Mutating a Minibinder Against the Pre-Tape Measure Chaperone Protein

The target was the pre-tape measure chaperone protein: MTDKIKIDMLDLFSTDRESEEAGVWIYLDEAEQTGFKIRALGAKAVLDLREELTKKYQSLIRAGGKLPDEKVEEINLKVIAGGVLADWKGIIVGGEEIPYSAEAAYTVLSNPKLGKMSAFIAQHSMDAQNYRDDAREDAAKN

The starting binder was: MSEIIREAFELLREYAEKFKEEGRYRQARQTFWIKQNVLDKLKHGDSSPEQILEDVKEELEELDS

Backbone model:
Amino acid sequence: MTDKIKIDMLDLFSTDRESEEAGVWIYLDEAEQTGFKIRALGAKAVLDLREELTKKYQSLIRAGGKLPDEKVEEINLKVIAGGVLADWKGIIVGGEEIPYSAEAAYTVLSNPKLGKMSAFIAQHSMDAQNYRDDAREDAAKN
Amino acid sequence: MSEIIREAFELLREYAEKFKEEGRYRQARQTFWIKQNVLDKLKHGDSSPEQILEDVKEELEELDS
């Protein structure tokens, strides 16, 4: 009775840890000329960066204090720009193509006219389906 | 992962999508901050899943105000 179609639960449902840490390309166009390489929210690089950026505020937080909204926003965008984003390609702002770096990404994502861009990146980092081999292939074709 | 934590993550996803559809991109980004706080709480074991879900609901209500 070995002639049944085999479906391995790891093949169907597991996430690929290497793609979570390295990031997966999410393209805006079918030619794959414009896109973002996005790490999972839980990737070590992402969590380590957040921990580094928040370490000097732990005394305040543990005392029940809140960070100002502006500081939360700054840390959030830095984590997205340098931790969640691993790379990008084809990003043009105001007619100028901008090569990826964490600093350049922070500057671009801090532009108040580009709030949809950082929200898009953050949401894809939270979607576990992006980090499965078969889901990645499906997303790339669509 | 407990069913209660999955509910918290689904609620965050739903609100993030809602905020994006409404053009409220700062609030959408703050759901990312909240989810990272949940991951931190799970790592350190400081809160029960029930308390985490209650906190998430309160934070989302404040964001949605």

All structures and all effects on binding were computed rather than measured.

The first mutant carried Y25T, in the binder's second helix, where Tyr25 lay against the target's Gly115, Lys116 and Ala119. Weaker binding was computed, and the starting design remained the incumbent. Threonine kept Lys116 and Ala119 but lost Gly115, probably covering this patch less well than the broad ring.

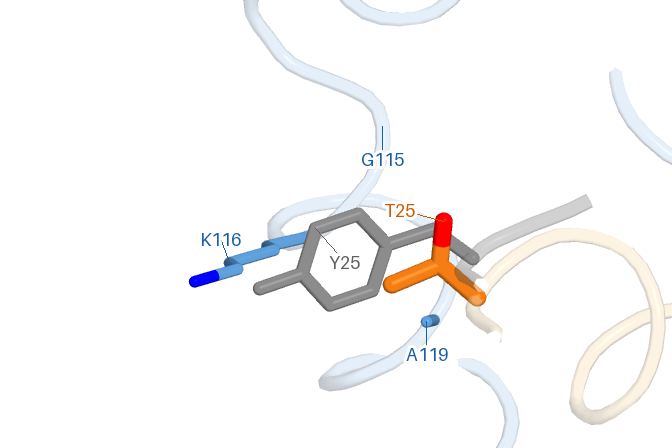
Y25T beside Gly115, Lys116 and Ala119, with the old side chain gray, the new one orange and target residues blue. Throughout, dashed lines are the polar contacts of just the one model drawn; only those that persist from model to model count as bonds in the text.

F32H changed Phe32, which sat among the target's Leu41, Val79, Ile80, Val84, Ala122 and Met126. With this edit, binding was predicted to be severely compromised. The mutant could not be placed reliably on the target, so its contacts were unknown, but a polar ring presumably suited this hydrophobic pocket poorly.

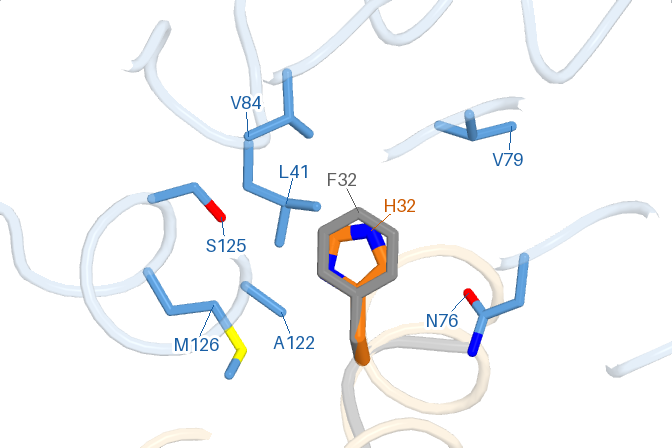
F32H laid onto the incumbent's pose, near target Leu41, Val79, Val84, Ala122 and Met126.

L39V shortened Leu39, which rested on the target's Leu41. With the incumbent as the baseline, predicted affinity stayed about level, and the edit was not kept. Valine touched the target's Leu47 instead, apparently trading one hydrophobic contact for another.

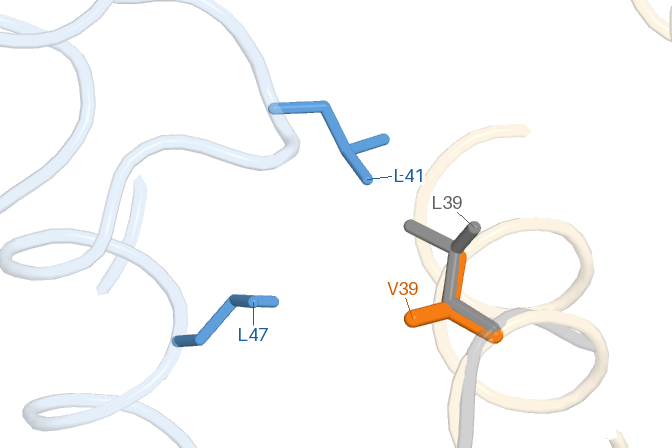
L39V near target Leu41 and Leu47.

R29K replaced Arg29, which formed a salt bridge with the target's Glu73, hydrogen-bonded to Asn76, Gly115 and Ser118, and leaned on Leu77. The prediction was for little change in binding, so arginine stayed. Lysine lost Gly115 and Leu77 but kept the salt bridge and the bonds to Asn76 and Ser118, while binder Arg26 paired with target Asp69. Either positive side chain seemed to serve.

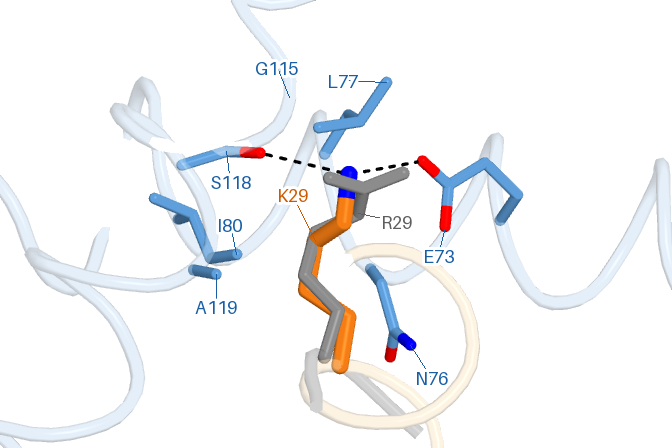
R29K near target Glu73, Asn76, Gly115 and Ser118.

A28V enlarged Ala28, a second-helix residue that only grazed the target's Ala119. After this edit, modelled affinity was much higher, and the mutant became the incumbent. Valine packed against Ala119, and its extra methyl groups probably filled a gap at the interface. The gain came even though binder Lys20 lost contact with target Gln123.

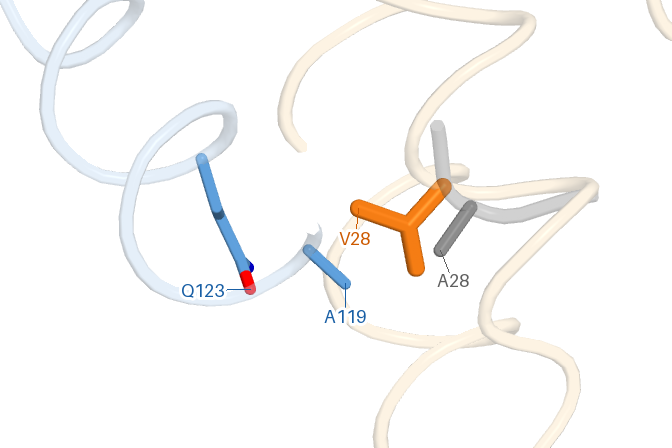
A28V near target Ala119 and Gln123.

R29P put proline in place of Arg29, which retained its polar links and now also touched the target's Ile80. With proline present, the binder's hold was expected to loosen greatly. No dependable model of the complex emerged. Proline has neither a charge nor a backbone amide hydrogen, so it likely both removed the salt bridge and disturbed the helix.

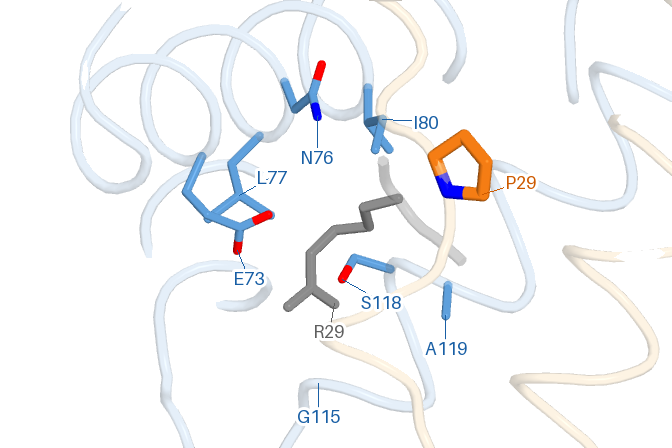
R29P laid onto the incumbent's pose, near target Glu73, Asn76, Ile80 and Ser118.

N37M replaced Asn37, which hydrogen-bonded to the target's Arg50. Computed binding was essentially unaltered, and the incumbent stood. Methionine gave up that bond and reached the target's Ile61, a nonpolar contact that may have offset the loss.

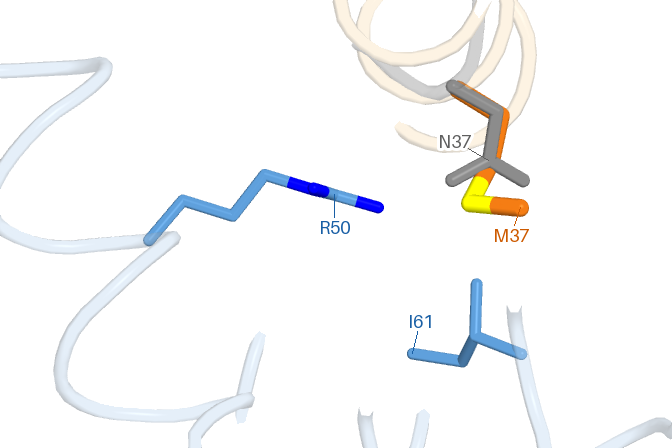
N37M near target Arg50 and Ile61.

Q36W introduced a large ring at Gln36, which lay against the target's Leu41 and Arg50. The model indicated that binding would probably suffer. Tryptophan added the target's Val46 and Val79 and a hydrogen bond to the Leu41 backbone, but binder Phe32 lost Val79 and binder Leu39 lost Leu41. The ring seemed to gain its contacts at its neighbors' expense.

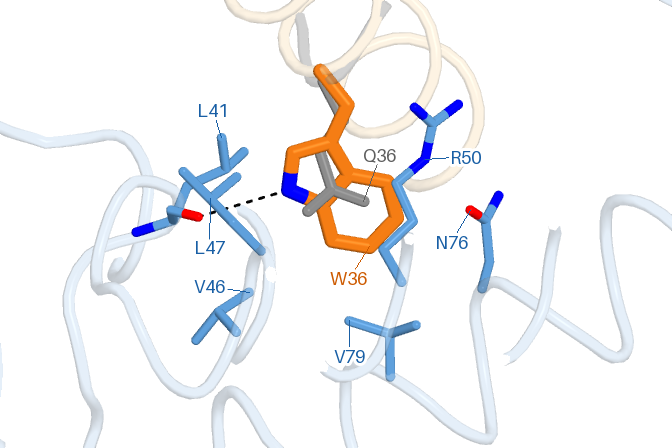
Q36W near target Leu41, Val46, Arg50 and Val79.

Y25Q put glutamine where Tyr25 covered the target's Gly115, Lys116 and Ala119. Relative to the incumbent, it lowered predicted affinity sharply. Glutamine touched the same residues, so the contacts alone did not explain the drop. Taken with threonine, it suggested that this patch preferred a flat aromatic surface to a smaller polar side chain.

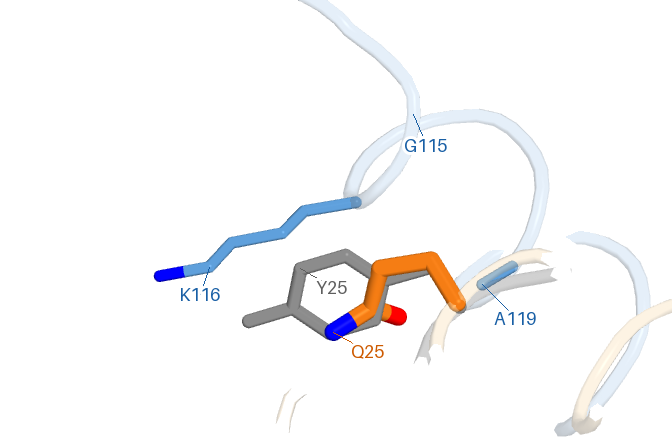
Y25Q near target Gly115, Lys116 and Ala119.

F32W enlarged the ring of Phe32 in the target's hydrophobic pocket. The prediction was for greatly reduced binding. Tryptophan reached the target's Asn76 and hydrogen-bonded to Ser125, but both it and binder Arg29 lost contact with target Ile80. The indole was probably too bulky to settle in properly.

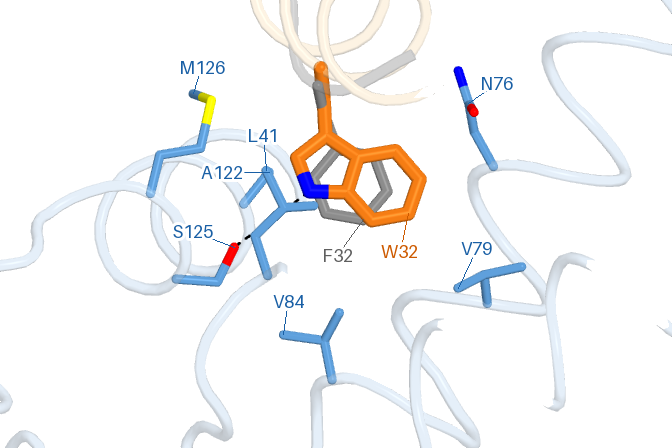
F32W near target Leu41, Asn76, Val79, Ser125 and Met126.

L39A cut Leu39, still resting on the target's Leu41, back to a methyl group. Afterward, modelled affinity was lower. Alanine made no lasting contact with the target, which suggested that it was too short to reach the leucines available to leucine or valine.

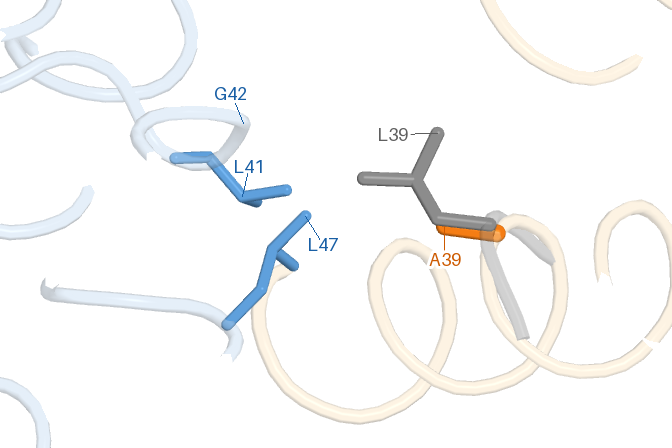
L39A near target Leu41, Gly42 and Leu47.

R29E reversed the charge of Arg29, the partner of the target's Glu73. With glutamate there, the binder's grip was expected to slacken severely. Glutamate hydrogen-bonded to the target's Ser118 and the backbone of Ala119, but its salt bridge was gone. Repulsion from Glu73 was a likely cause, and a new bridge from binder Arg26 to that residue did not make up the loss.

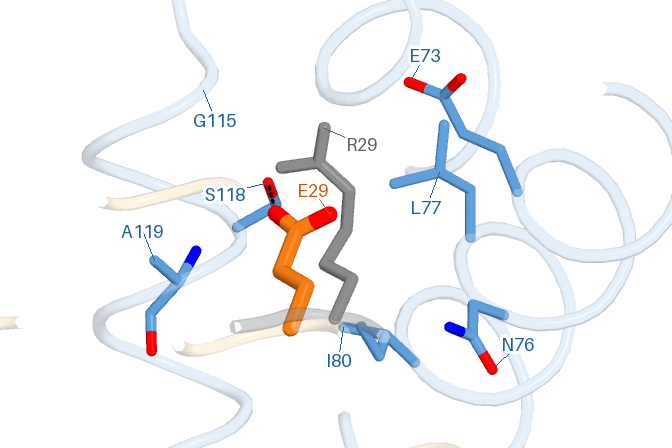
R29E near target Glu73, Ser118 and Ala119.

F32M exchanged the ring of Phe32, in the pocket around the target's Val79 and Ala122, for a flexible nonpolar chain. Tighter binding was computed, and this mutant, carrying both A28V and F32M, became the incumbent. Methionine kept the target's Leu41, Val79, Ile80 and Ala122, added Asn76 and let go of Val84 and Met126, while binder Leu39 came off Leu41. It probably conformed to the pocket better than a rigid ring, without the polarity of histidine or the bulk of tryptophan.

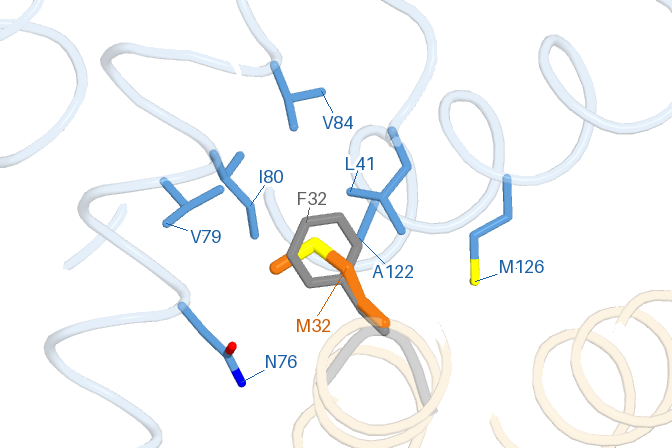
F32M near target Leu41, Asn76, Val79, Ile80 and Ala122.

Q30R lengthened Gln30, which merely brushed the target's Val72 and Asn76. Binding was predicted to be largely untouched, and the edit was dropped. Arginine formed a salt bridge with the target's Asp69 and lay against Val72, but the cost of desolvating the charges may have cancelled the benefit.

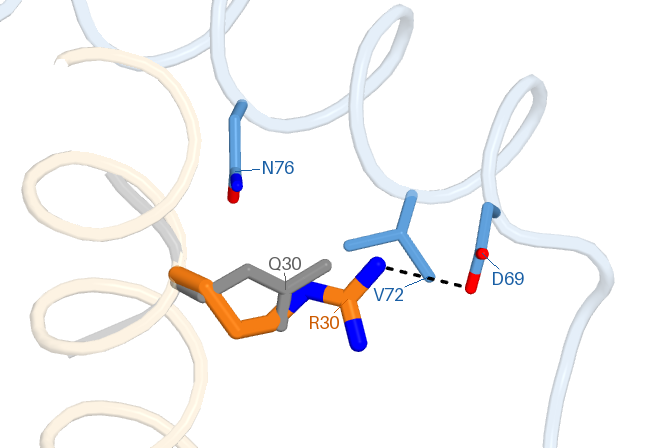
Q30R near target Asp69, Val72 and Asn76.

R13K altered the binder's first helix, where Arg13 made glancing contact with the target's Asp127. It left predicted affinity near the incumbent's and was not carried forward. Lysine formed a salt bridge with Asp127, perhaps too exposed to water to contribute much.

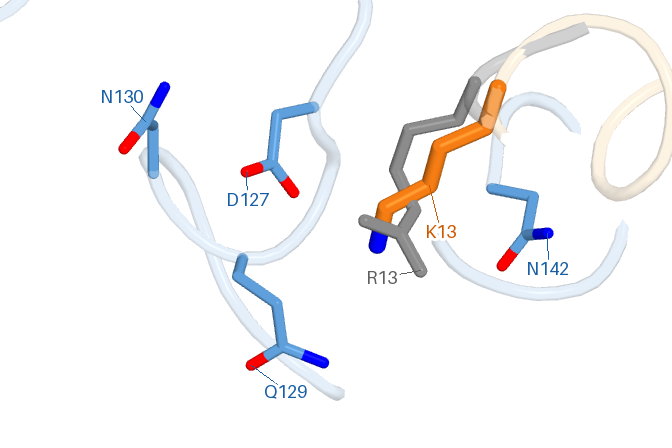
R13K near target Asp127, Gln129 and Asn130.

E17K reversed the charge of Glu17, a first-helix residue hydrogen-bonded to the target's Gln123. The prediction was for no real effect on binding, so glutamate stayed. Lysine rested against Gln123, binder Lys20 took over the hydrogen bond, and binder Ala16 met target Met126. These exchanges apparently balanced out.

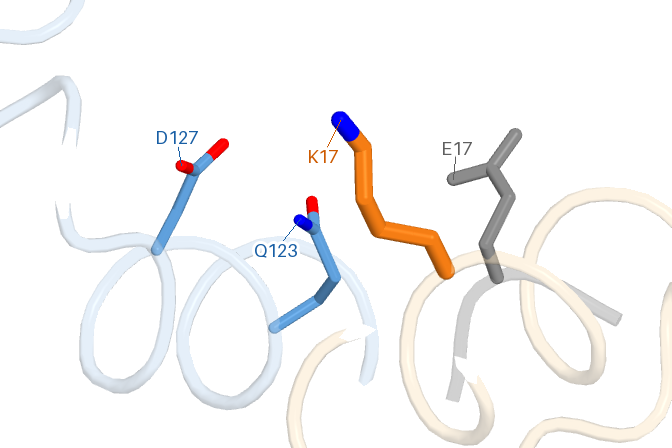
E17K near target Gln123 and Asp127.

Q36W was then tried alongside Met32, with Gln36 still against the target's Leu41 and Arg50. After the edit, computed affinity was lower. Tryptophan made the same contacts as before and added the target's Asn76, but binder Lys35 lost target Met126. Crowding again seemed likely, whichever residue filled the adjacent pocket.

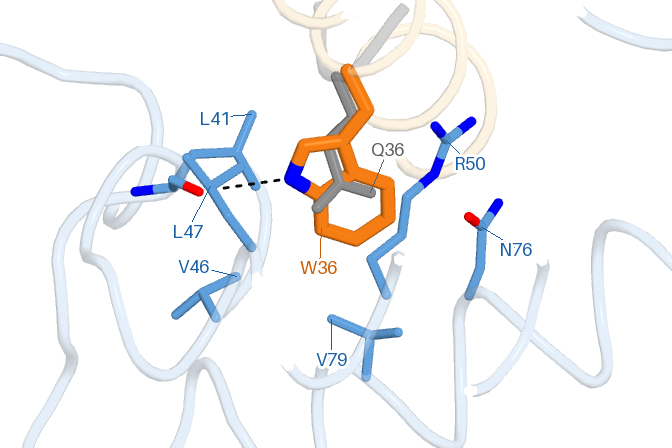
Q36W near target Leu41, Val46, Arg50, Asn76 and Val79.

E62Y replaced Glu62, in the binder's third helix, which formed a salt bridge with the target's Lys66. With tyrosine present, the binder's hold was expected to stay about the same, and the incumbent was retained. Tyrosine found no stable partner on the target, implying that the bridge had contributed little.

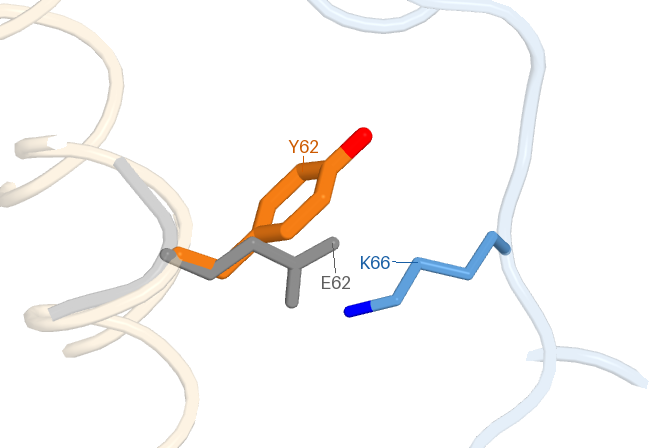
E62Y near target Lys66.

The best design carried A28V and F32M and was predicted to bind far better than the starting binder: MSEIIREAFELLREYAEKFKEEGRYRQVRQTMWIKQNVLDKLKHGDSSPEQILEDVKEELEELDS

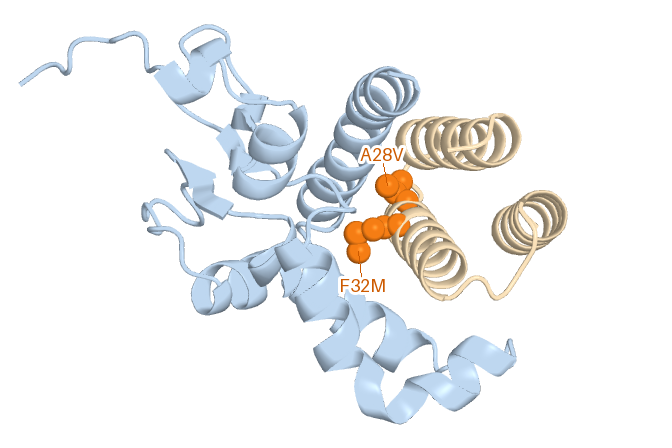
The final complex, with the target pale blue, the binder pale orange and the side chains changed by A28V and F32M as orange spheres.

Against this target, the predictions favored an interface carried by the binder's second helix, with nonpolar side chains of well-matched size. They preferred valine at position 28 against the target's Ala119, and methionine at 32 in the pocket lined by Leu41, Val79, Ile80 and Ala122. They also favored keeping tyrosine at 25, arginine or lysine at 29 opposite the target's Glu73, and a hydrophobic residue larger than alanine at 39, although that position was tested only alongside Phe32. Binder Trp33 packed broadly against the target but was never varied.

The predictions disfavored smaller polar residues at 25, proline or a negative charge at 29, histidine at 32, and tryptophan at 32 or 36. Making or breaking polar contacts at 13, 17, 30, 37 and 62 mattered little. Modelled binding appeared to depend more on fit at the center of the interface than on how many target residues a side chain could reach.